# Substitutions in an antibody Fv modelled against a SirA family protein

The starting design was an antibody Fv that adopted no reliably defined position on its target, a SirA family protein from Pasteurellaceae. All structures, and all judgements of stronger, weaker or unchanged binding, were computed rather than measured.

Target sequence: MDYQLNLTKYLCPLPIVMTKRAMMELAVGDSLTLDMNHSTSMRDIRQLCEQLNYSLTLLENSDKHFKLRIQK

Starting Fv: VH: QVQLVQSGAEVKKPGASVKVSCKASGYTSTDIFINWVRQAPRQGLEWMGMISLNTGFTRYAQKFKDRVTMTRDTSTSTVYMELSSLRSEDTAVYYCARYNVENLRYIYIDYWGQGTLVTVSS VL: DIVMTQTPLSLSVTPGQPASISCRSSESLRSNEDSTALYWYLHKPGQPPQLLIYLVSNRFSGVPDRFSGSGSGTDFTLKISRVEAEDVGVYYCMQYVQEPWTFGGGTKVEIK

Predicted structure:
Amino acid sequence: MDYQLNLTKYLCPLPIVMTKRAMMELAVGDSLTLDMNHSTSMRDIRQLCEQLNYSLTLLENSDKHFKLRIQK
Amino acid sequence: QVQLVQSGAEVKKPGASVKVSCKASGYTSTDIFINWVRQAPRQGLEWMGMISLNTGFTRYAQKFKDRVTMTRDTSTSTVYMELSSLRSEDTAVYYCARYNVENLRYIYIDYWGQGTLVTVSS
Amino acid sequence: DIVMTQTPLSLSVTPGQPASISCRSSESLRSNEDSTALYWYLHKPGQPPQLLIYLVSNRFSGVPDRFSGSGSGTDFTLKISRVEAEDVGVYYCMQYVQEPWTFGGGTKVEIK
């Protein structure tokens, strides 16, 4: 099942923590689509996914926001 | 109980570097984010940046980004702040301090180290 | 950078009397929906800073109810209803809205 989480109003490190906790609640095969502002580093989300063996896909990247999908 | 214990005072000459350590203990969570804040004599507090103990990811205040490097050693639960090209105005007490991230609505700095005096003199 | 300006720079208070400290920001401090990321810290001699008030008006755990915060937008106030000897130190406001996170210049509170 695919889930959505809008984190554009939060400052680092909250989006990292919120992403980690949200992914822990998902079942294998679920995905999480994230909306982020650029105050959150894409690199930190990538490192989280690498540590937890999740797949990460960049869906959108604009001047104000970016969108990621994490596959469990 | 959370504790942050810093390395001892240092005296340096202009142009040198200093590396201050901060050992974290008493944590039950892997979401550990350590800030570095300094206070020059007769001055206010100044945020320098932060490091994730878990991932090593860093954010530096723009003022320091070309001179500061923060690193960590997960095996000892220790973070390091290195400030290079020291000047007399870098004389300060340097604090490590953690974000409390248990409440996802907001964050704040709650536990501070004891401070490390760095003196830069010619 | 958001500049935080505190007044007064120092305050000498008779024990049991009230104290009031002002903090003004160069930009609005709205953060997150319905919140303002304005914080107050106390730096006692020989101790690291300690959190007093978070999000303008909320007392941190263990902080006596004689401390209260108020304000909005760019103007904020910390009040101590009855100053005690243990309240001596330098008080800082701090914003957590925009990096770099910045502190006010401090207000030294003394007992006279």

Residues were numbered sequentially along each chain, not by an antibody scheme. Each variant was built on and compared with the incumbent, the best design up to that point.

## The heavy-chain loops

Heavy-chain T58P and L104G together amounted to a predicted loss for binding. Proline restricts the CDR-H2 backbone, while glycine removes a hydrophobic side chain from CDR-H3. Either could have been costly, but neither design was placed securely enough for contacts to explain the result.

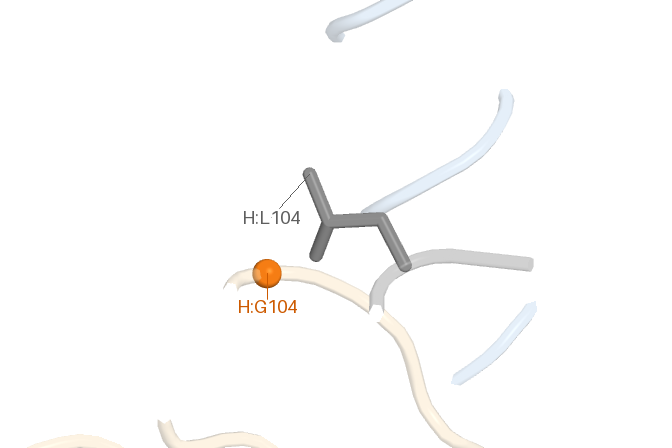
Heavy-chain L104G, with the old binder laid onto the new pose, the old side chain gray and the new residue orange; target residues, blue in close-ups, are too distant to appear. Each close-up shows one of several predicted models, with close polar atoms joined by dashes; the text goes by what most predictions agree on, which may be fewer bonds.

For heavy-chain R59H, computed binding stayed about the same. This CDR-H2 substitution exchanged a long cation for a smaller, mostly neutral ring. The pose remained uncertain, and the starting design was retained.

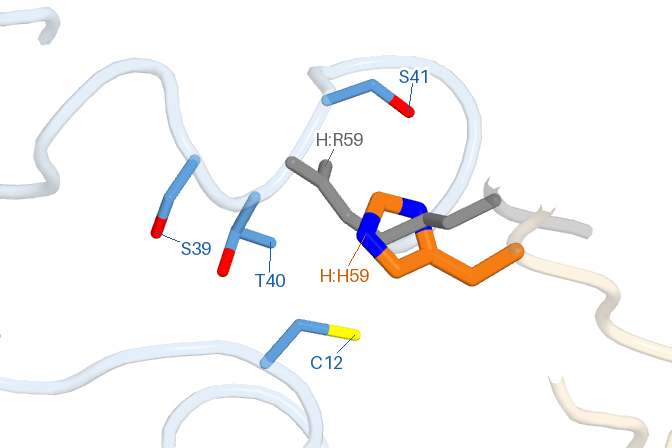
Heavy-chain R59H with target Cys12, Ser39, Thr40 and Ser41.

Against this target, the heavy-chain D31R variant was predicted to be a worse binder than the incumbent. It reversed a charge in CDR-H1, suggesting that an acidic residue suited the position better, although neither design offered trustworthy contacts to confirm this.

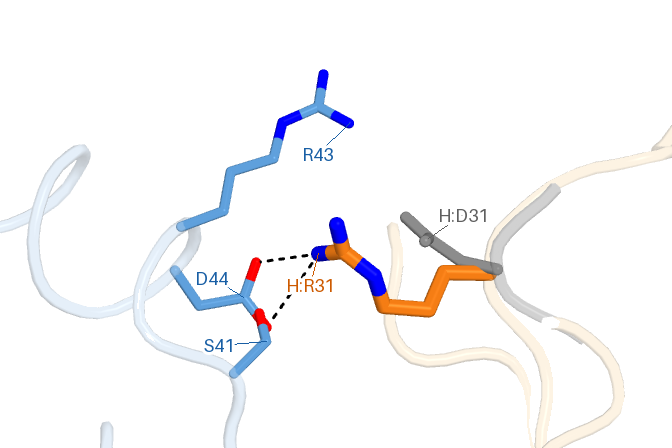
Heavy-chain D31R with target Ser41, Arg43 and Asp44, the old binder laid onto the new pose.

Engineered into the incumbent, heavy-chain G56R tightened modelled binding and was carried forward. The Fv now took a defined pose, with a backbone hydrogen bond from Arg56 in CDR-H2 to target Gln51. Such a bond does not require an arginine side chain, so the benefit may have come from steadying the loop by replacing a flexible glycine.

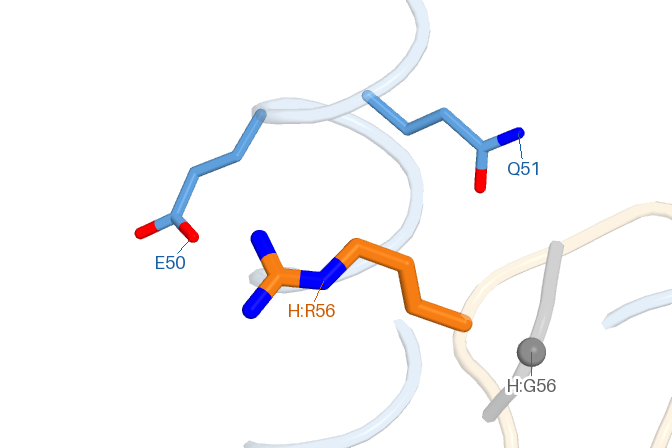
Heavy-chain G56R with target Glu50 and Gln51, the old binder laid onto the new pose.

## The target's helical face

Heavy-chain L104Y appeared essentially neutral for predicted binding and was not kept. Leu104 in CDR-H3 had rested against target Met18. Tyrosine preserved that contact, reached target Tyr10 and hydrogen-bonded to target Arg21, while light-chain Tyr96 met target Leu11. The added contacts thus brought no evident advantage.

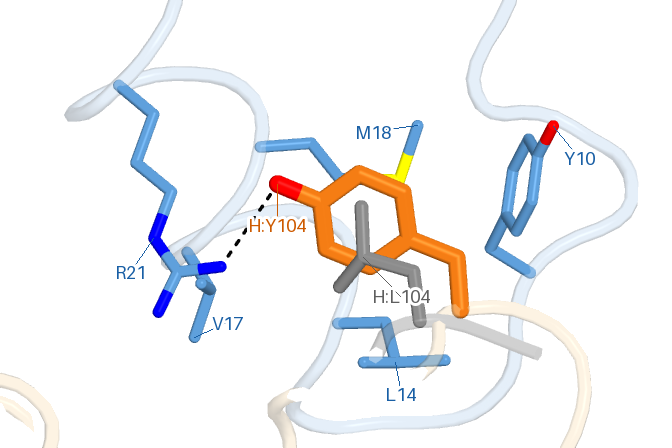
Heavy-chain L104Y with target Tyr10, Leu14, Val17, Met18 and Arg21.

With heavy-chain L104D, computed binding went down. Aspartate formed a salt bridge with target Arg21 but gave up the packing against Met18. Heavy-chain Val101 also lost its contact with target Leu14, and light-chain Glu33 its salt bridge with target Lys9. The new charge pair apparently could not repay these losses, and leucine was retained.

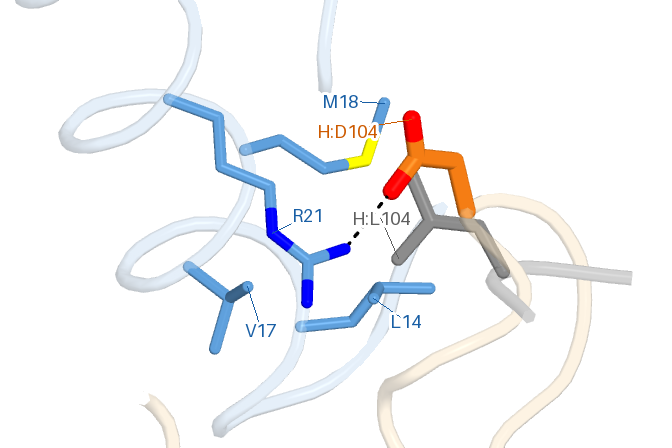
Heavy-chain L104D with target Leu14, Val17, Met18 and Arg21.

The heavy-chain T55L variant was modelled as a better binder than the incumbent and replaced it. Thr55 in CDR-H2 had only grazed target Leu48 and Gln51, whereas leucine nestled against target Ile16, Lys20 and Leu48. Heavy-chain Phe33 and Arg56 also gained packing against target Ile16 and Gln51, respectively. The longer, nonpolar side chain probably suited a patch formed by aliphatic residues and the hydrocarbon stem of the lysine.

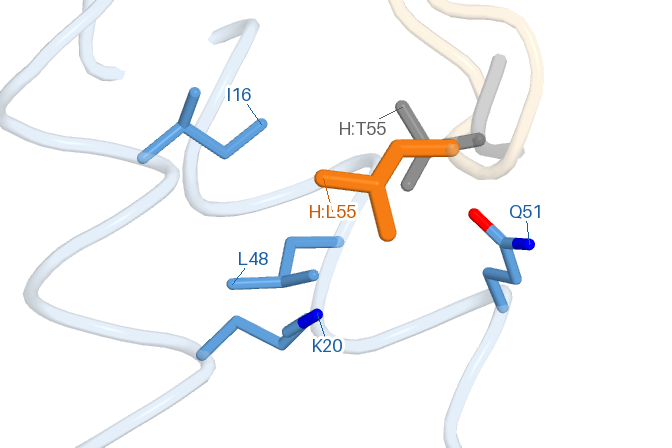
Heavy-chain T55L with target Ile16, Lys20, Leu48 and Gln51.

## Around target Leu11, Pro13 and Asp44

Introduced together, heavy-chain Y99L and light-chain S31F strengthened predicted binding, and both were kept. In CDR-H3, Leu99 sat against target Pro13, which tyrosine had merely brushed. In CDR-L1, Phe31 covered target Leu11, where serine had made no lasting contact.

Elsewhere, heavy-chain Val101 gained contact with target Pro13 as heavy-chain Met50 lost it, and heavy-chain Ile107 reached target Leu11. Heavy-chain Arg59 came close to the similarly charged target Arg43. Better hydrophobic coverage of the target loop plausibly explained the gain, but neither substitution could be credited alone.

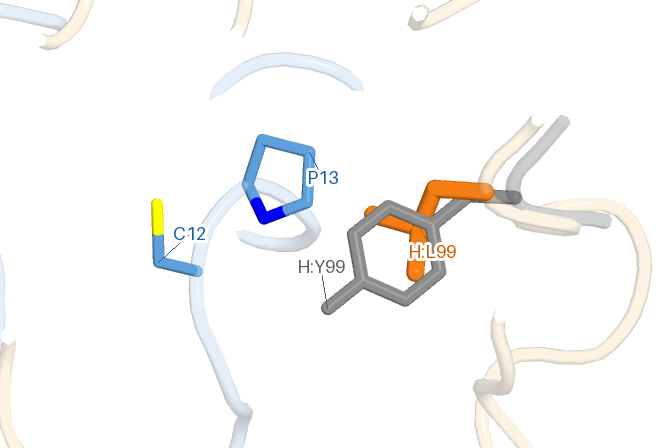
Heavy-chain Y99L with target Cys12 and Pro13.

Heavy-chain R59H with light-chain Y96S represented a predicted gain for binding and gave the next incumbent. Arg59 had formed a salt bridge with target Asp44 while lying near target Arg43. Histidine hydrogen-bonded to Asp44 and packed against it, without the like-charge pairing. In CDR-L3, serine gave up tyrosine's hydrogen bond to the target Cys12 backbone and most of its contact with Leu11.

Heavy-chain Glu102 gained a salt bridge with target Arg21, heavy-chain Leu104 settled against target Val17 and Arg21, and heavy-chain Ile107 left target Leu11. Relief of repulsion, or room made by the smaller serine, may have let the Fv seat better. R59H alone had been neutral in the poorly placed starting design, which did not resolve its contribution here.

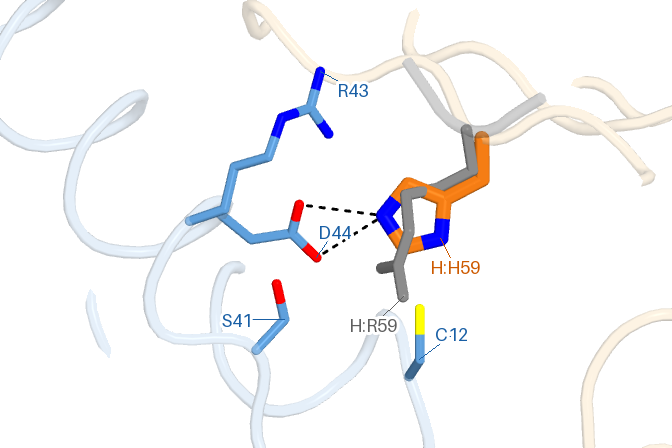
Heavy-chain R59H with target Cys12, Ser41, Arg43 and Asp44.

## CDR-H2 and CDR-H3

For heavy-chain T58D with I107M, computed binding held roughly steady, and neither was adopted. Thr58 had scarcely reached target Arg43, whereas aspartate made a salt bridge and a backbone hydrogen bond to it. Met107 added target Cys12 to isoleucine's contacts with Pro13 and Leu14. However, heavy-chain Thr30 lost its hydrogen bond to target Lys20, and heavy-chain Phe33 and Leu55 withdrew from target Ile16, so gains and losses may have cancelled.

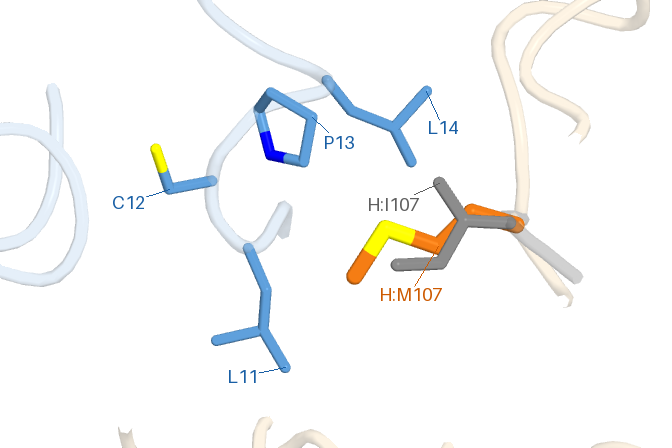
Heavy-chain I107M with target Leu11, Cys12, Pro13 and Leu14.

The variant carrying heavy-chain T58W and L104M was predicted to bind about as well as the incumbent, which stayed in place. Trp58 made a backbone hydrogen bond to target Arg43, and Met104 reproduced leucine's contacts with target Val17, Met18 and Arg21. Heavy-chain Arg56 gained a backbone hydrogen bond to target Gln47. Possibly offsetting these bonds, heavy-chain Val101 left target Pro13, and the salt bridges from heavy-chain Glu102 to target Arg21 and light-chain Glu33 to target Lys9 disappeared.

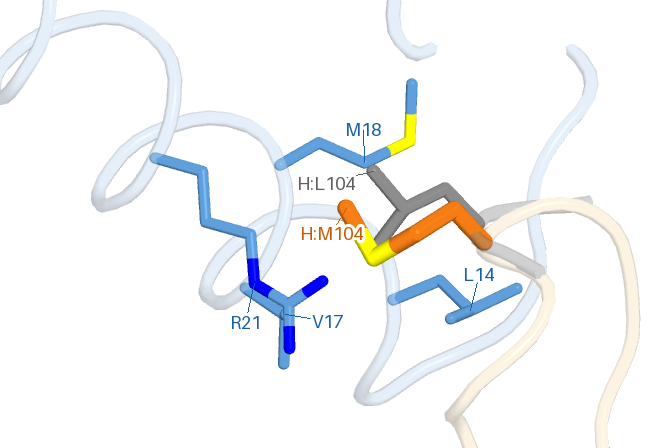
Heavy-chain L104M with target Leu14, Val17, Met18 and Arg21.

Built into the incumbent, heavy-chain N54D and Y106F roughly preserved modelled binding and were not carried forward. Asp54 kept asparagine's backbone hydrogen bond to target Gln51 and added a salt bridge with target Lys20. Either ring at position 106 only skimmed target Leu14. The new ion pair may have done little more than repay the cost of displacing water.

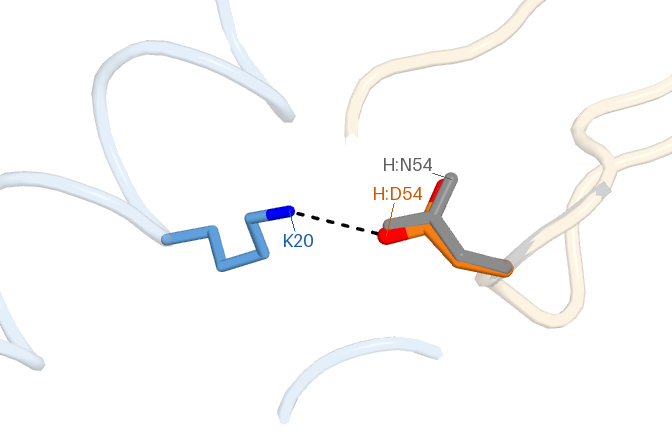
Heavy-chain N54D with target Lys20.

Heavy-chain R56Y was of little consequence for predicted binding, so arginine remained. Both residues lay against target Gln51 and hydrogen-bonded to it through the backbone. This supported the inference that the earlier gain over glycine did not depend on positive charge.

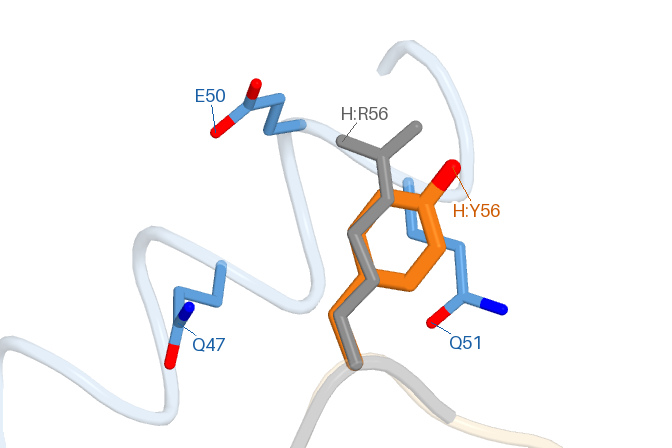
Heavy-chain R56Y with target Gln47, Glu50 and Gln51.

## CDR-L1 and the target loop

With light-chain E33L, computed binding stayed level, and the incumbent stood. Glutamate's salt bridge with target Lys9 was lost, and leucine found no stable partner. That bridge therefore seemed to contribute little, as is common for solvent-exposed ion pairs.

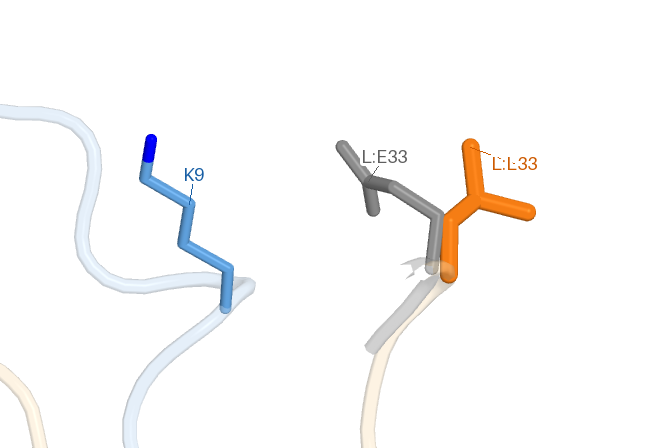
Light-chain E33L with target Lys9.

The light-chain F31H variant was expected to be about as good a binder as the incumbent and was not adopted. Histidine lay against target Leu11 as phenylalanine had, although heavy-chain Val101 lost contact with target Pro13 and light-chain Glu33 its bridge to target Lys9. A more polar ring apparently sufficed here.

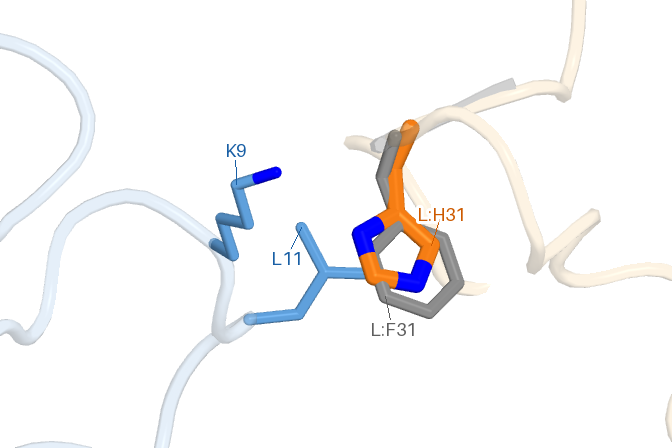
Light-chain F31H with target Lys9 and Leu11.

## The whole interface

The best design carried heavy-chain T55L, G56R, R59H and Y99L with light-chain S31F and Y96S. It was predicted to bind far better than the starting Fv, through a confidently modelled interface.

Final Fv: VH: QVQLVQSGAEVKKPGASVKVSCKASGYTSTDIFINWVRQAPRQGLEWMGMISLNLRFTHYAQKFKDRVTMTRDTSTSTVYMELSSLRSEDTAVYYCARLNVENLRYIYIDYWGQGTLVTVSS VL: DIVMTQTPLSLSVTPGQPASISCRSSESLRFNEDSTALYWYLHKPGQPPQLLIYLVSNRFSGVPDRFSGSGSGTDFTLKISRVEAEDVGVYYCMQSVQEPWTFGGGTKVEIK

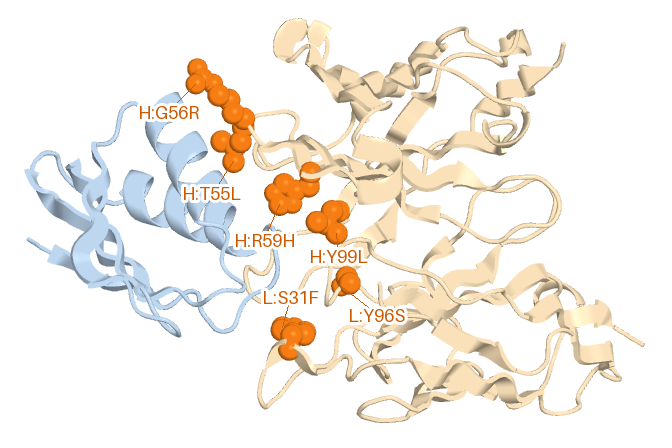
The final complex, with the target pale blue, the binder pale orange and side chains that differ from the start as orange spheres.

The predictions favored nonpolar coverage of the target's loop and adjoining helices. Heavy-chain Phe33, Phe57, Leu99, Val101 and Ile107 gathered around target Pro13, and a ring at light-chain position 31 covered target Leu11. The clearest individual preferences were for leucine over threonine at heavy-chain position 55, beside target Ile16 and Leu48, and for a larger residue in place of glycine at position 56, beside target Gln51. Heavy-chain position 104 accepted leucine, tyrosine or methionine, all of which reached target Met18.

Around this core, heavy-chain Asp31 paired with target Lys20 and Arg21, and heavy-chain Glu102 with Arg21. A mostly neutral histidine at heavy-chain position 59, beside target Arg43 and Asp44, was favored in combination with a small serine at light-chain position 96. The predictions disfavored arginine at heavy-chain position 31, aspartate at 104, and proline at 58 combined with glycine at 104. Acidic substitutions that added salt bridges brought no predicted gain, and the models gave no support for trading hydrophobic packing to obtain them.